# Minibinder substitutions against ADP-ribosylation/crystallin J1

The target is a bacterial ADP-ribosylation/crystallin J1 protein.

Target sequence: MNTKTLYRPVGPRELKLIEESGWKAFPPRLPEQPIFYPVMNEEYAIQIARDWNVAASGSGFVTRFDVDAEFLIRYGEQVVGGNVHRELWVPAEELEEFNRHIVGSIEVTQSFFPSPEGAEQQSPGQATKERSPGEEVKDG

Starting binder: MEELLKKIIKLVKENGKFEEEISEKELEEFIEYIKEKYPDKLLPIQSKKQGPIAVIDGIVIWIKKEKDKNGNIIKILKARKKQLNDYQ

A model of the two together, with the target as the first chain:
Amino acid sequence: MNTKTLYRPVGPRELKLIEESGWKAFPPRLPEQPIFYPVMNEEYAIQIARDWNVAASGSGFVTRFDVDAEFLIRYGEQVVGGNVHRELWVPAEELEEFNRHIVGSIEVTQSFFPSPEGAEQQSPGQATKERSPGEEVKDG
Amino acid sequence: MEELLKKIIKLVKENGKFEEEISEKELEEFIEYIKEKYPDKLLPIQSKKQGPIAVIDGIVIWIKKEKDKNGNIIKILKARKKQLNDYQ
Repeated sequence: MNTKTLYRPVGPRELKLIEESGWKAFPPRLPEQPIFYPVMNEEYAIQIARDWNVAASGSGFVTRFDVDAEFLIRYGEQVVGGNVHRELWVPAEELEEFNRHIVGSIEVTQSFFPSPEGAEQQSPGQATKERSPGEEVKDG
Repeated sequence: MEELLKKIIKLVKENGKFEEEISEKELEEFIEYIKEKYPDKLLPIQSKKQGPIAVIDGIVIWIKKEKDKNGNIIKILKARKKQLNDYQ
């Protein structure tokens, strides 16, 4: 079976729900969230988890998971902003089916926390900007 | 339909969201406009019942079915800023 590796930046609440699933599934989307956004590369997920999730939620995590590559053909790759900003657009209604095509476990590859001196984890060269996840955050 | 998209973008940026009832004819015209102008931003619409339509300029646009006070099915066109994370 051919698989494709995908990533997703998450905060502590979504991470807990993933853990409660036995590391097998992402939780249903909240109301007013019509799309689930897995991303195509770890660098993009790191930018969100490090720069957004820490500020918004106190911690940020990058998850990695493999999906049946044939199933993914139904979703077109979307470039949003810079060349590294690649993601899939999965309708929330299809997430349950998407989860059934995850192969193996969802794994945490990176964890980010605020420093004792505040938001130091925003790398010295990228401090200062506050953006919502999914806005075109390009330069970090 | 260009004016509708401009209105959506404006209201999402000003108010955080857009929400208006849309007729089936208006929805079909809007989807054709998006297909012509932004073909790579259109999601595959499964039977056009409800769900996401497009993500344009960092704004997600979708349809939700609701019932009016008489029990008739109506469609609400909704939009907001795209968010990668919905949990905190």

All structures and outcomes here come from computation, and none has been measured.

## Step 1: K41→F

Binder loop residue K41 grazes target V79 and W89. With K41→F, the target is predicted to be held more weakly, so the parent stays. F41 only brushes W89, and the binder shifts, gaining one nonpolar contact and losing another. The aromatic ring apparently finds little to rest on.

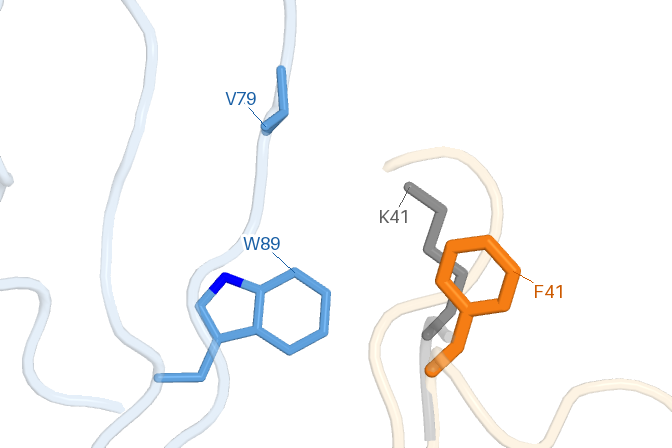
K41→F near target V79 and W89, with the old side chain gray, the new one orange and target residues blue. These views use one predicted model apiece and draw its polar contacts as dashes; a bond that most other predictions lack is treated as absent in the text.

## Step 2: K82→R

Binder K82, in a loop, lies against target Y37 and forms a salt bridge with target E87. On K82→R, predicted affinity rises, and this variant becomes the parent. R82 keeps both partners. Its broad, flat guanidinium group may suit a carboxylate beside an aromatic ring better than lysine's amine does.

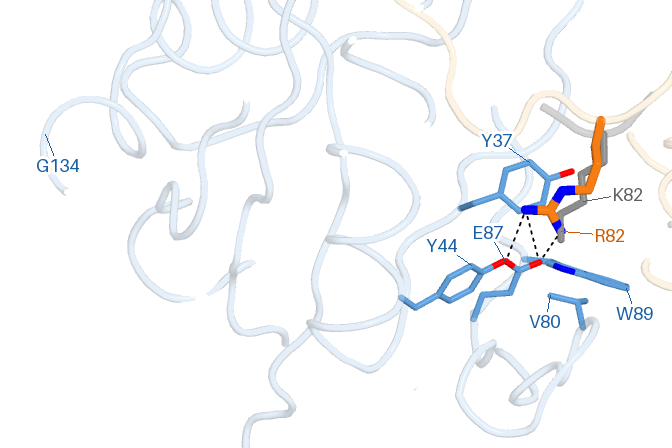
K82→R with target Y37, E87 and W89.

## Step 3: K41→F alongside R82

In the current parent, binder K41 rests on target W89. The modelled interface with K41→F is far poorer, and the substitution is dropped. F41 hardly reaches W89, and a new contact between binder Q88 and target W52 does not compensate. Lysine's flexible chain probably settles against the indole more easily than a rigid ring.

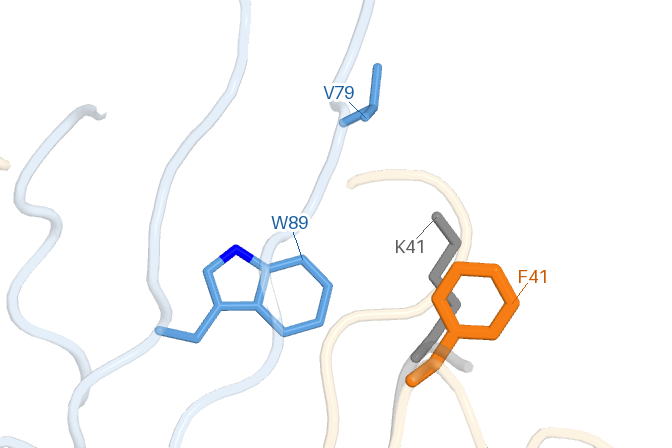
K41→F with target V79 and W89.

## Step 4: L43→I and D86→M

Both positions are in binder loops. L43 packs against target I35 and W89, while D86 forms salt bridges with target R8 and R29, touches Q33 and sits near the like-charged E14. The double variant is a weaker predicted binder and is set aside. I43 keeps leucine's partners, but M86 only skims target L30 and Q33. The lost salt bridges are a plausible cause, though neither substitution is tested alone.

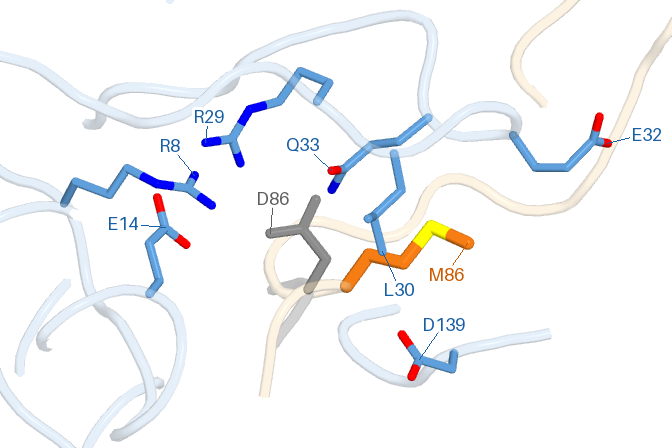
D86→M among target R8, E14, R29, L30 and Q33.

## Step 5: R82→N

Binder R82 contacts target Y37 and pairs with target E87. With R82→N, predicted engagement wanes sharply, and the parent stands. The variant has no reliable bound arrangement to inspect. Short, neutral asparagine presumably lacks both the reach and the charge for this site.

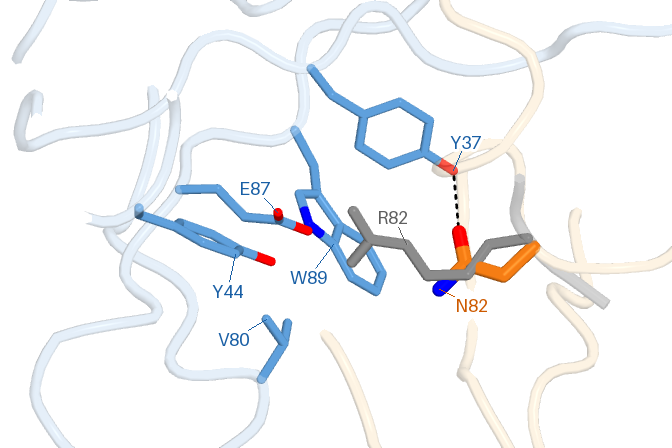
R82→N with target Y37, Y44 and E87.

## Step 6: L27→T and N85→T

L27, in the binder's second helix, has no stable contact with the target, and binder loop residue N85 leans on target W52. Together, L27→T and N85→T are predicted to stabilize the complex, and both are carried forward. T27 stays off the interface. T85 retains W52 and adds a backbone hydrogen bond to target Q33. Threonine's branching may favor a useful loop shape, but the two effects cannot be separated.

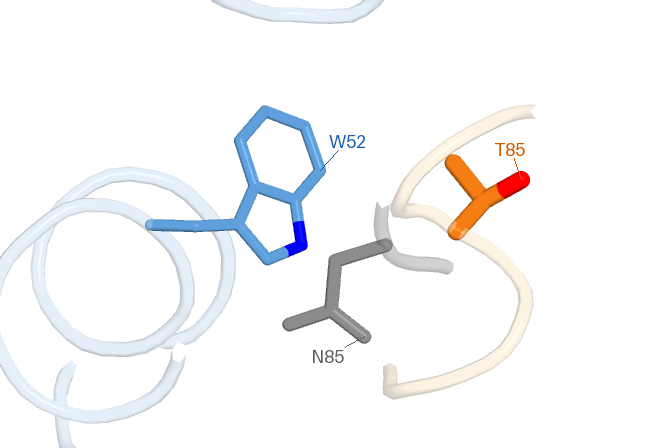
N85→T beside target W52, with the old binder laid onto the new pose.

## Step 7: V55→Q

V55, on the binder's second strand, packs against target W89. With V55→Q, the target is expected to be held more tightly, making this the new parent. Q55 keeps W89 and hydrogen-bonds to target Y37, while binder Q46 gains contact with target E94. Glutamine seems to serve both aromatic neighbors, with a nonpolar stem for packing and an amide for the tyrosine.

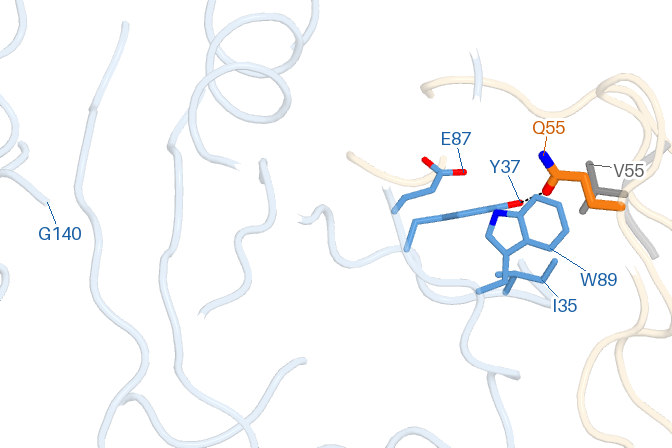
V55→Q with target I35, Y37, E87 and W89.

## Step 8: W62→Y and D86→P

W62, on the binder's third strand, covers target E32 and P34. Binder D86 now touches target Y37 and hydrogen-bonds through its backbone to target R8. With W62→Y and D86→P, computed affinity falls steeply, and neither is kept.

Y62 retains P34 and hydrogen-bonds to E32, while P86 trades its contacts for a backbone hydrogen bond to target Q33. The binder shifts, and its D40, K41 and Q46 lose contacts. Either the smaller ring or proline's constrained backbone could be responsible.

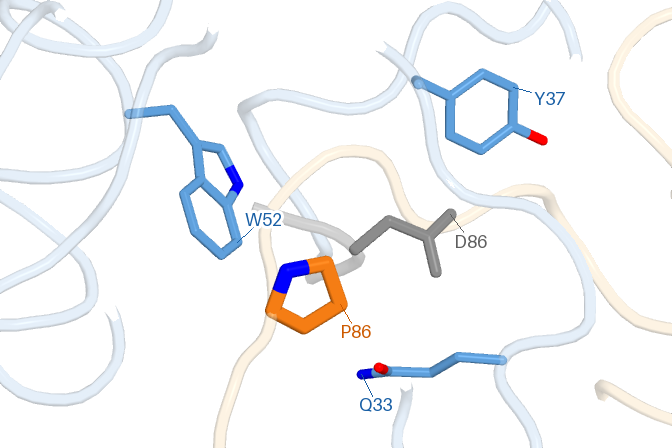
D86→P with target Q33, Y37 and W52.

## Step 9: Q55→V and Y87→M

Binder Q55 contacts target Y37 and W89. Y87, in the binder's tail, packs against target R8, P9, Y37 and I48, with hydrogen bonds to G11, Y37 and N53. The modelled interface with Q55→V and Y87→M is poorer, so the parent stays.

V55 loses the hydrogen bond to Y37. M87 still packs on Y37 and I48, but a backbone bond to R8 replaces tyrosine's hydrogen bonds. Reversing step 7 probably costs something by itself, leaving methionine's share uncertain.

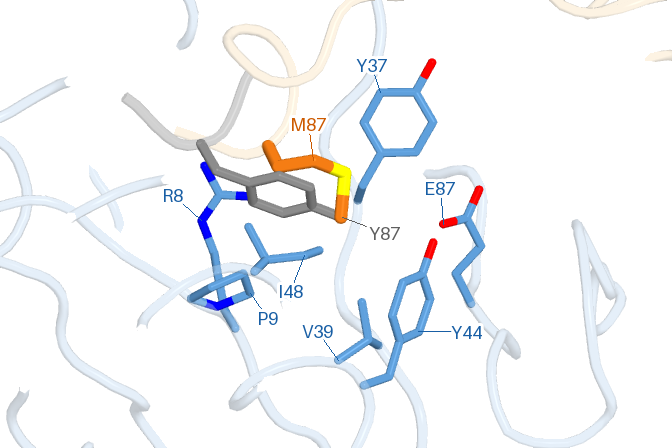
Y87→M with target R8, P9, Y37 and I48.

## Step 10: P52→L

Binder loop residue P52 nestles against target P34, I35 and P91. P52→L gives a weaker predicted binder and is dropped. L52 makes no lasting contact. Neighboring I53 takes over I35 and P91, while binder P44 and Q46 lose interactions. Proline likely holds the loop in a shape that fits this nonpolar patch.

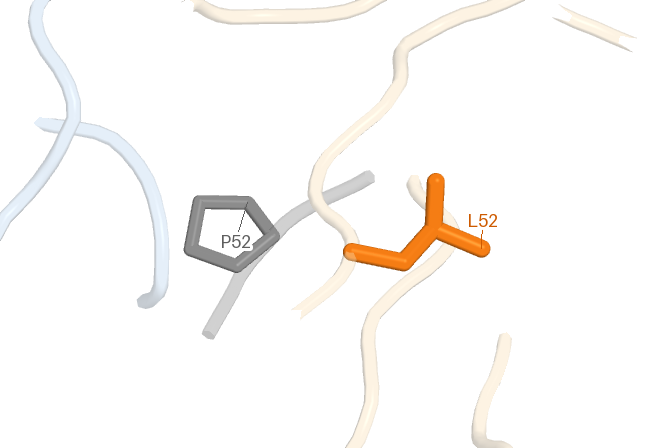
P52→L, with the old binder laid onto the new pose and no target residue close enough to draw.

## Step 11: L43→V and R82→M

Binder L43 spans target I35, W89 and P91, and binder R82 meets target Y37 and E87. With L43→V and R82→M, predicted engagement drops heavily, and the parent is retained. The shorter V43 misses I35, and M82 keeps Y37 but cannot form the salt bridge. The binder also shifts, losing contacts at its D40, K41 and Q46. Both substitutions may contribute.

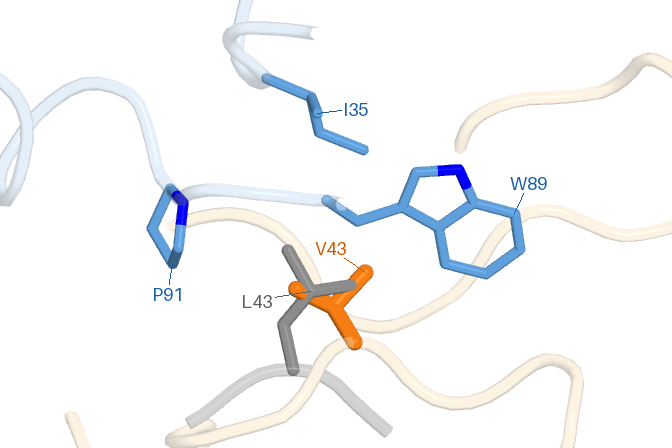
L43→V with target I35, W89 and P91.

## Step 12: L43→V and R82→K

From the same parent, binder L43 (on target I35, W89 and P91) again becomes valine, and binder R82 (on target Y37 and E87) becomes lysine. The pair is predicted to destabilize the complex and is not adopted. V43 again misses I35, but K82 preserves the salt bridge. The setback is smaller than in step 11, which differs only at position 82, suggesting that positive charge matters there.

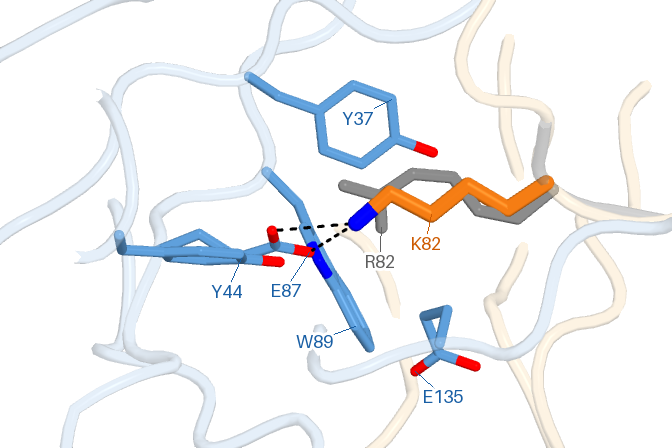
R82→K with target Y37, E87 and W89.

## Step 13: E66→K

E66, on the binder's third strand, has no persistent target contact. With E66→K, the target is expected to be held about equally tightly, and the parent stays. K66 makes no steady contact either, which probably explains why the charge reversal matters so little.

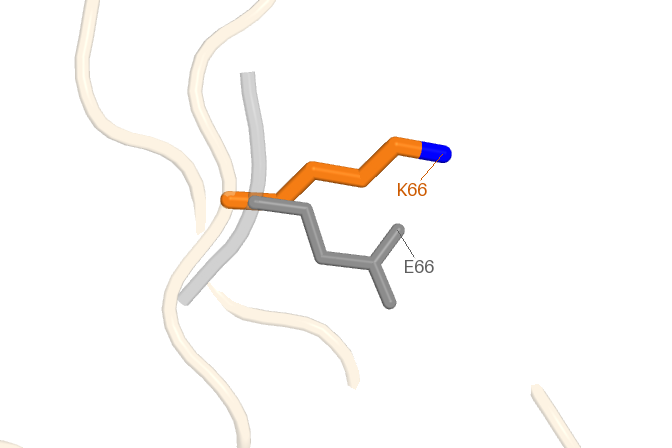
E66→K, with no target residue near enough to be shown.

## Step 14: R82→P

Binder R82 lies along target Y37 and pairs with target E87. On R82→P, predicted affinity falls sharply, and the variant is discarded. As with asparagine, no dependable pose emerges. Proline removes the long, charged side chain and may also distort the loop leading into the tail.

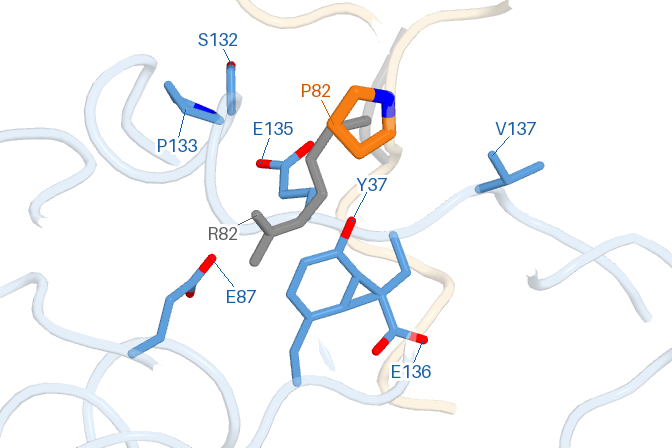
R82→P with target Y37 and E87.

## Step 15: Q55→I

Binder Q55 hydrogen-bonds to target Y37 and rests on target W89. The computed interface with Q55→I is far poorer, so glutamine stays. I55 packs against target I35, Y37 and W89, but its side chain cannot hydrogen-bond. Binder V60 also loses I35, and binder Y87 loses its bond to the Y37 backbone. Extra nonpolar contact appears not to replace the amide, and the branched chain may crowd its neighbors.

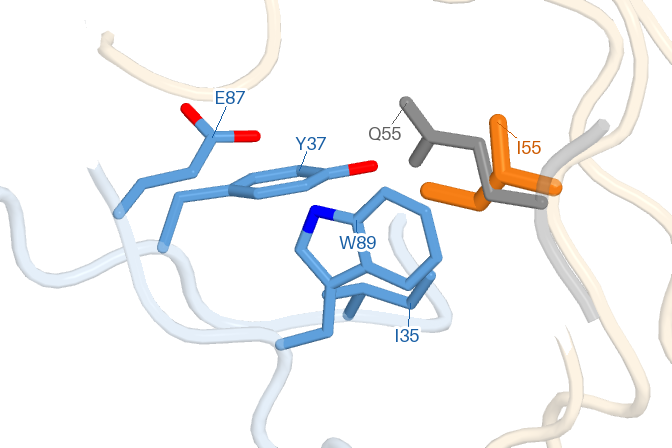
Q55→I with target I35, Y37 and W89.

## Step 16: Q55→M and L84→A

Binder Q55 engages target Y37 and W89, and binder loop residue L84 packs against target I48 and W52. The double variant is a much weaker predicted binder and is not kept. M55 touches both aromatics without the hydrogen bond, A84 reaches only W52, and binder D40, K41 and L43 lose contacts. The result fits a preference for the amide at 55, although the smaller side chain at 84 may also cost.

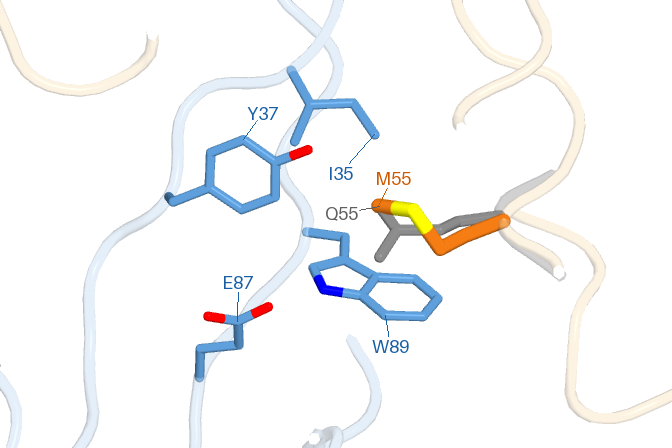
Q55→M with target I35, Y37 and W89.

## Step 17: L43→H

Binder L43 sits on target I35, W89 and P91. With L43→H, modelled engagement wanes, and the parent stands. H43 has no stable target contact, binder P44 loses target Y75, and binder Q46 loses its hydrogen bond to target E94. The polar imidazole is probably a poor match for this hydrophobic surface.

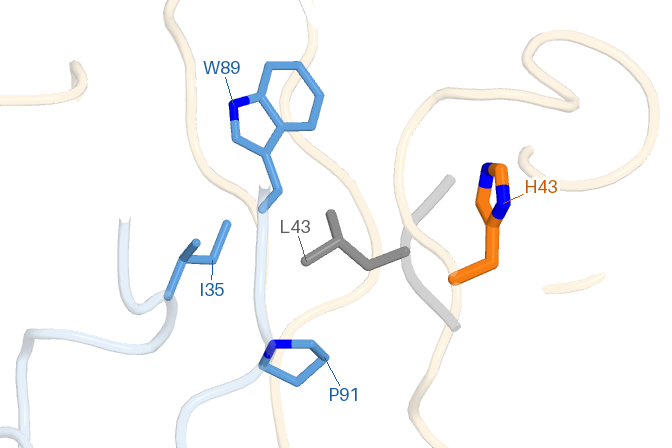
L43→H with target I35, W89 and P91.

## The resulting design

The best design is the parent made in step 7, carrying L27→T, V55→Q, K82→R and N85→T. It is predicted to bind far better than the starting design, with a confidently modelled interface.

Final binder: MEELLKKIIKLVKENGKFEEEISEKETEEFIEYIKEKYPDKLLPIQSKKQGPIAQIDGIVIWIKKEKDKNGNIIKILKARKRQLTDYQ

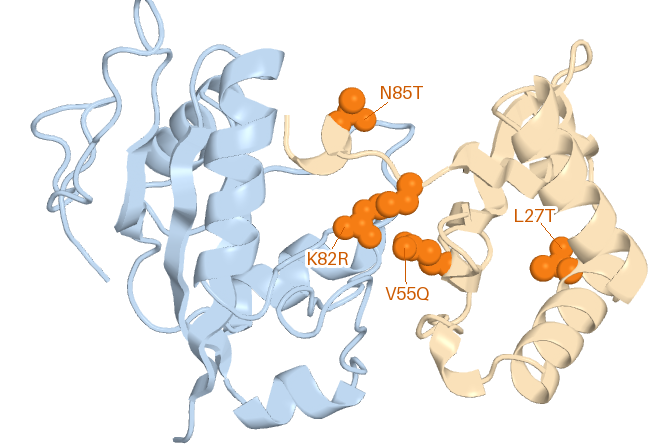
The final complex, with the target pale blue, the binder pale orange and side chains that differ from the start as orange spheres.

## What the target wants from a binder

The predictions favor polar groups on long side chains around target Y37. Arginine at binder position 82 packs on that ring and pairs with target E87, with lysine the next best choice tried. Glutamine at binder position 55 hydrogen-bonds to Y37 while resting on target W89.

The nonpolar surface of target P34, I35, W89 and P91 favors binder L43 and P52, with K41 preferred over phenylalanine at its edge. Binder W62 covers target E32 and P34, and binder K78 pairs with E32. In the binder's tail, L84 and T85 meet target W52, while D86 and the aromatic Y87 add packing and hydrogen bonds around target R8 and Y37. Support for W62 and these tail residues is less direct, since they change only in paired substitutions, and K78 is untested.

The models argue against neutral residues at binder position 82, purely nonpolar ones at 55, histidine at 43, leucine at 52 and phenylalanine at 41. Reversing the charge at binder position 66, away from the interface, makes little predicted difference.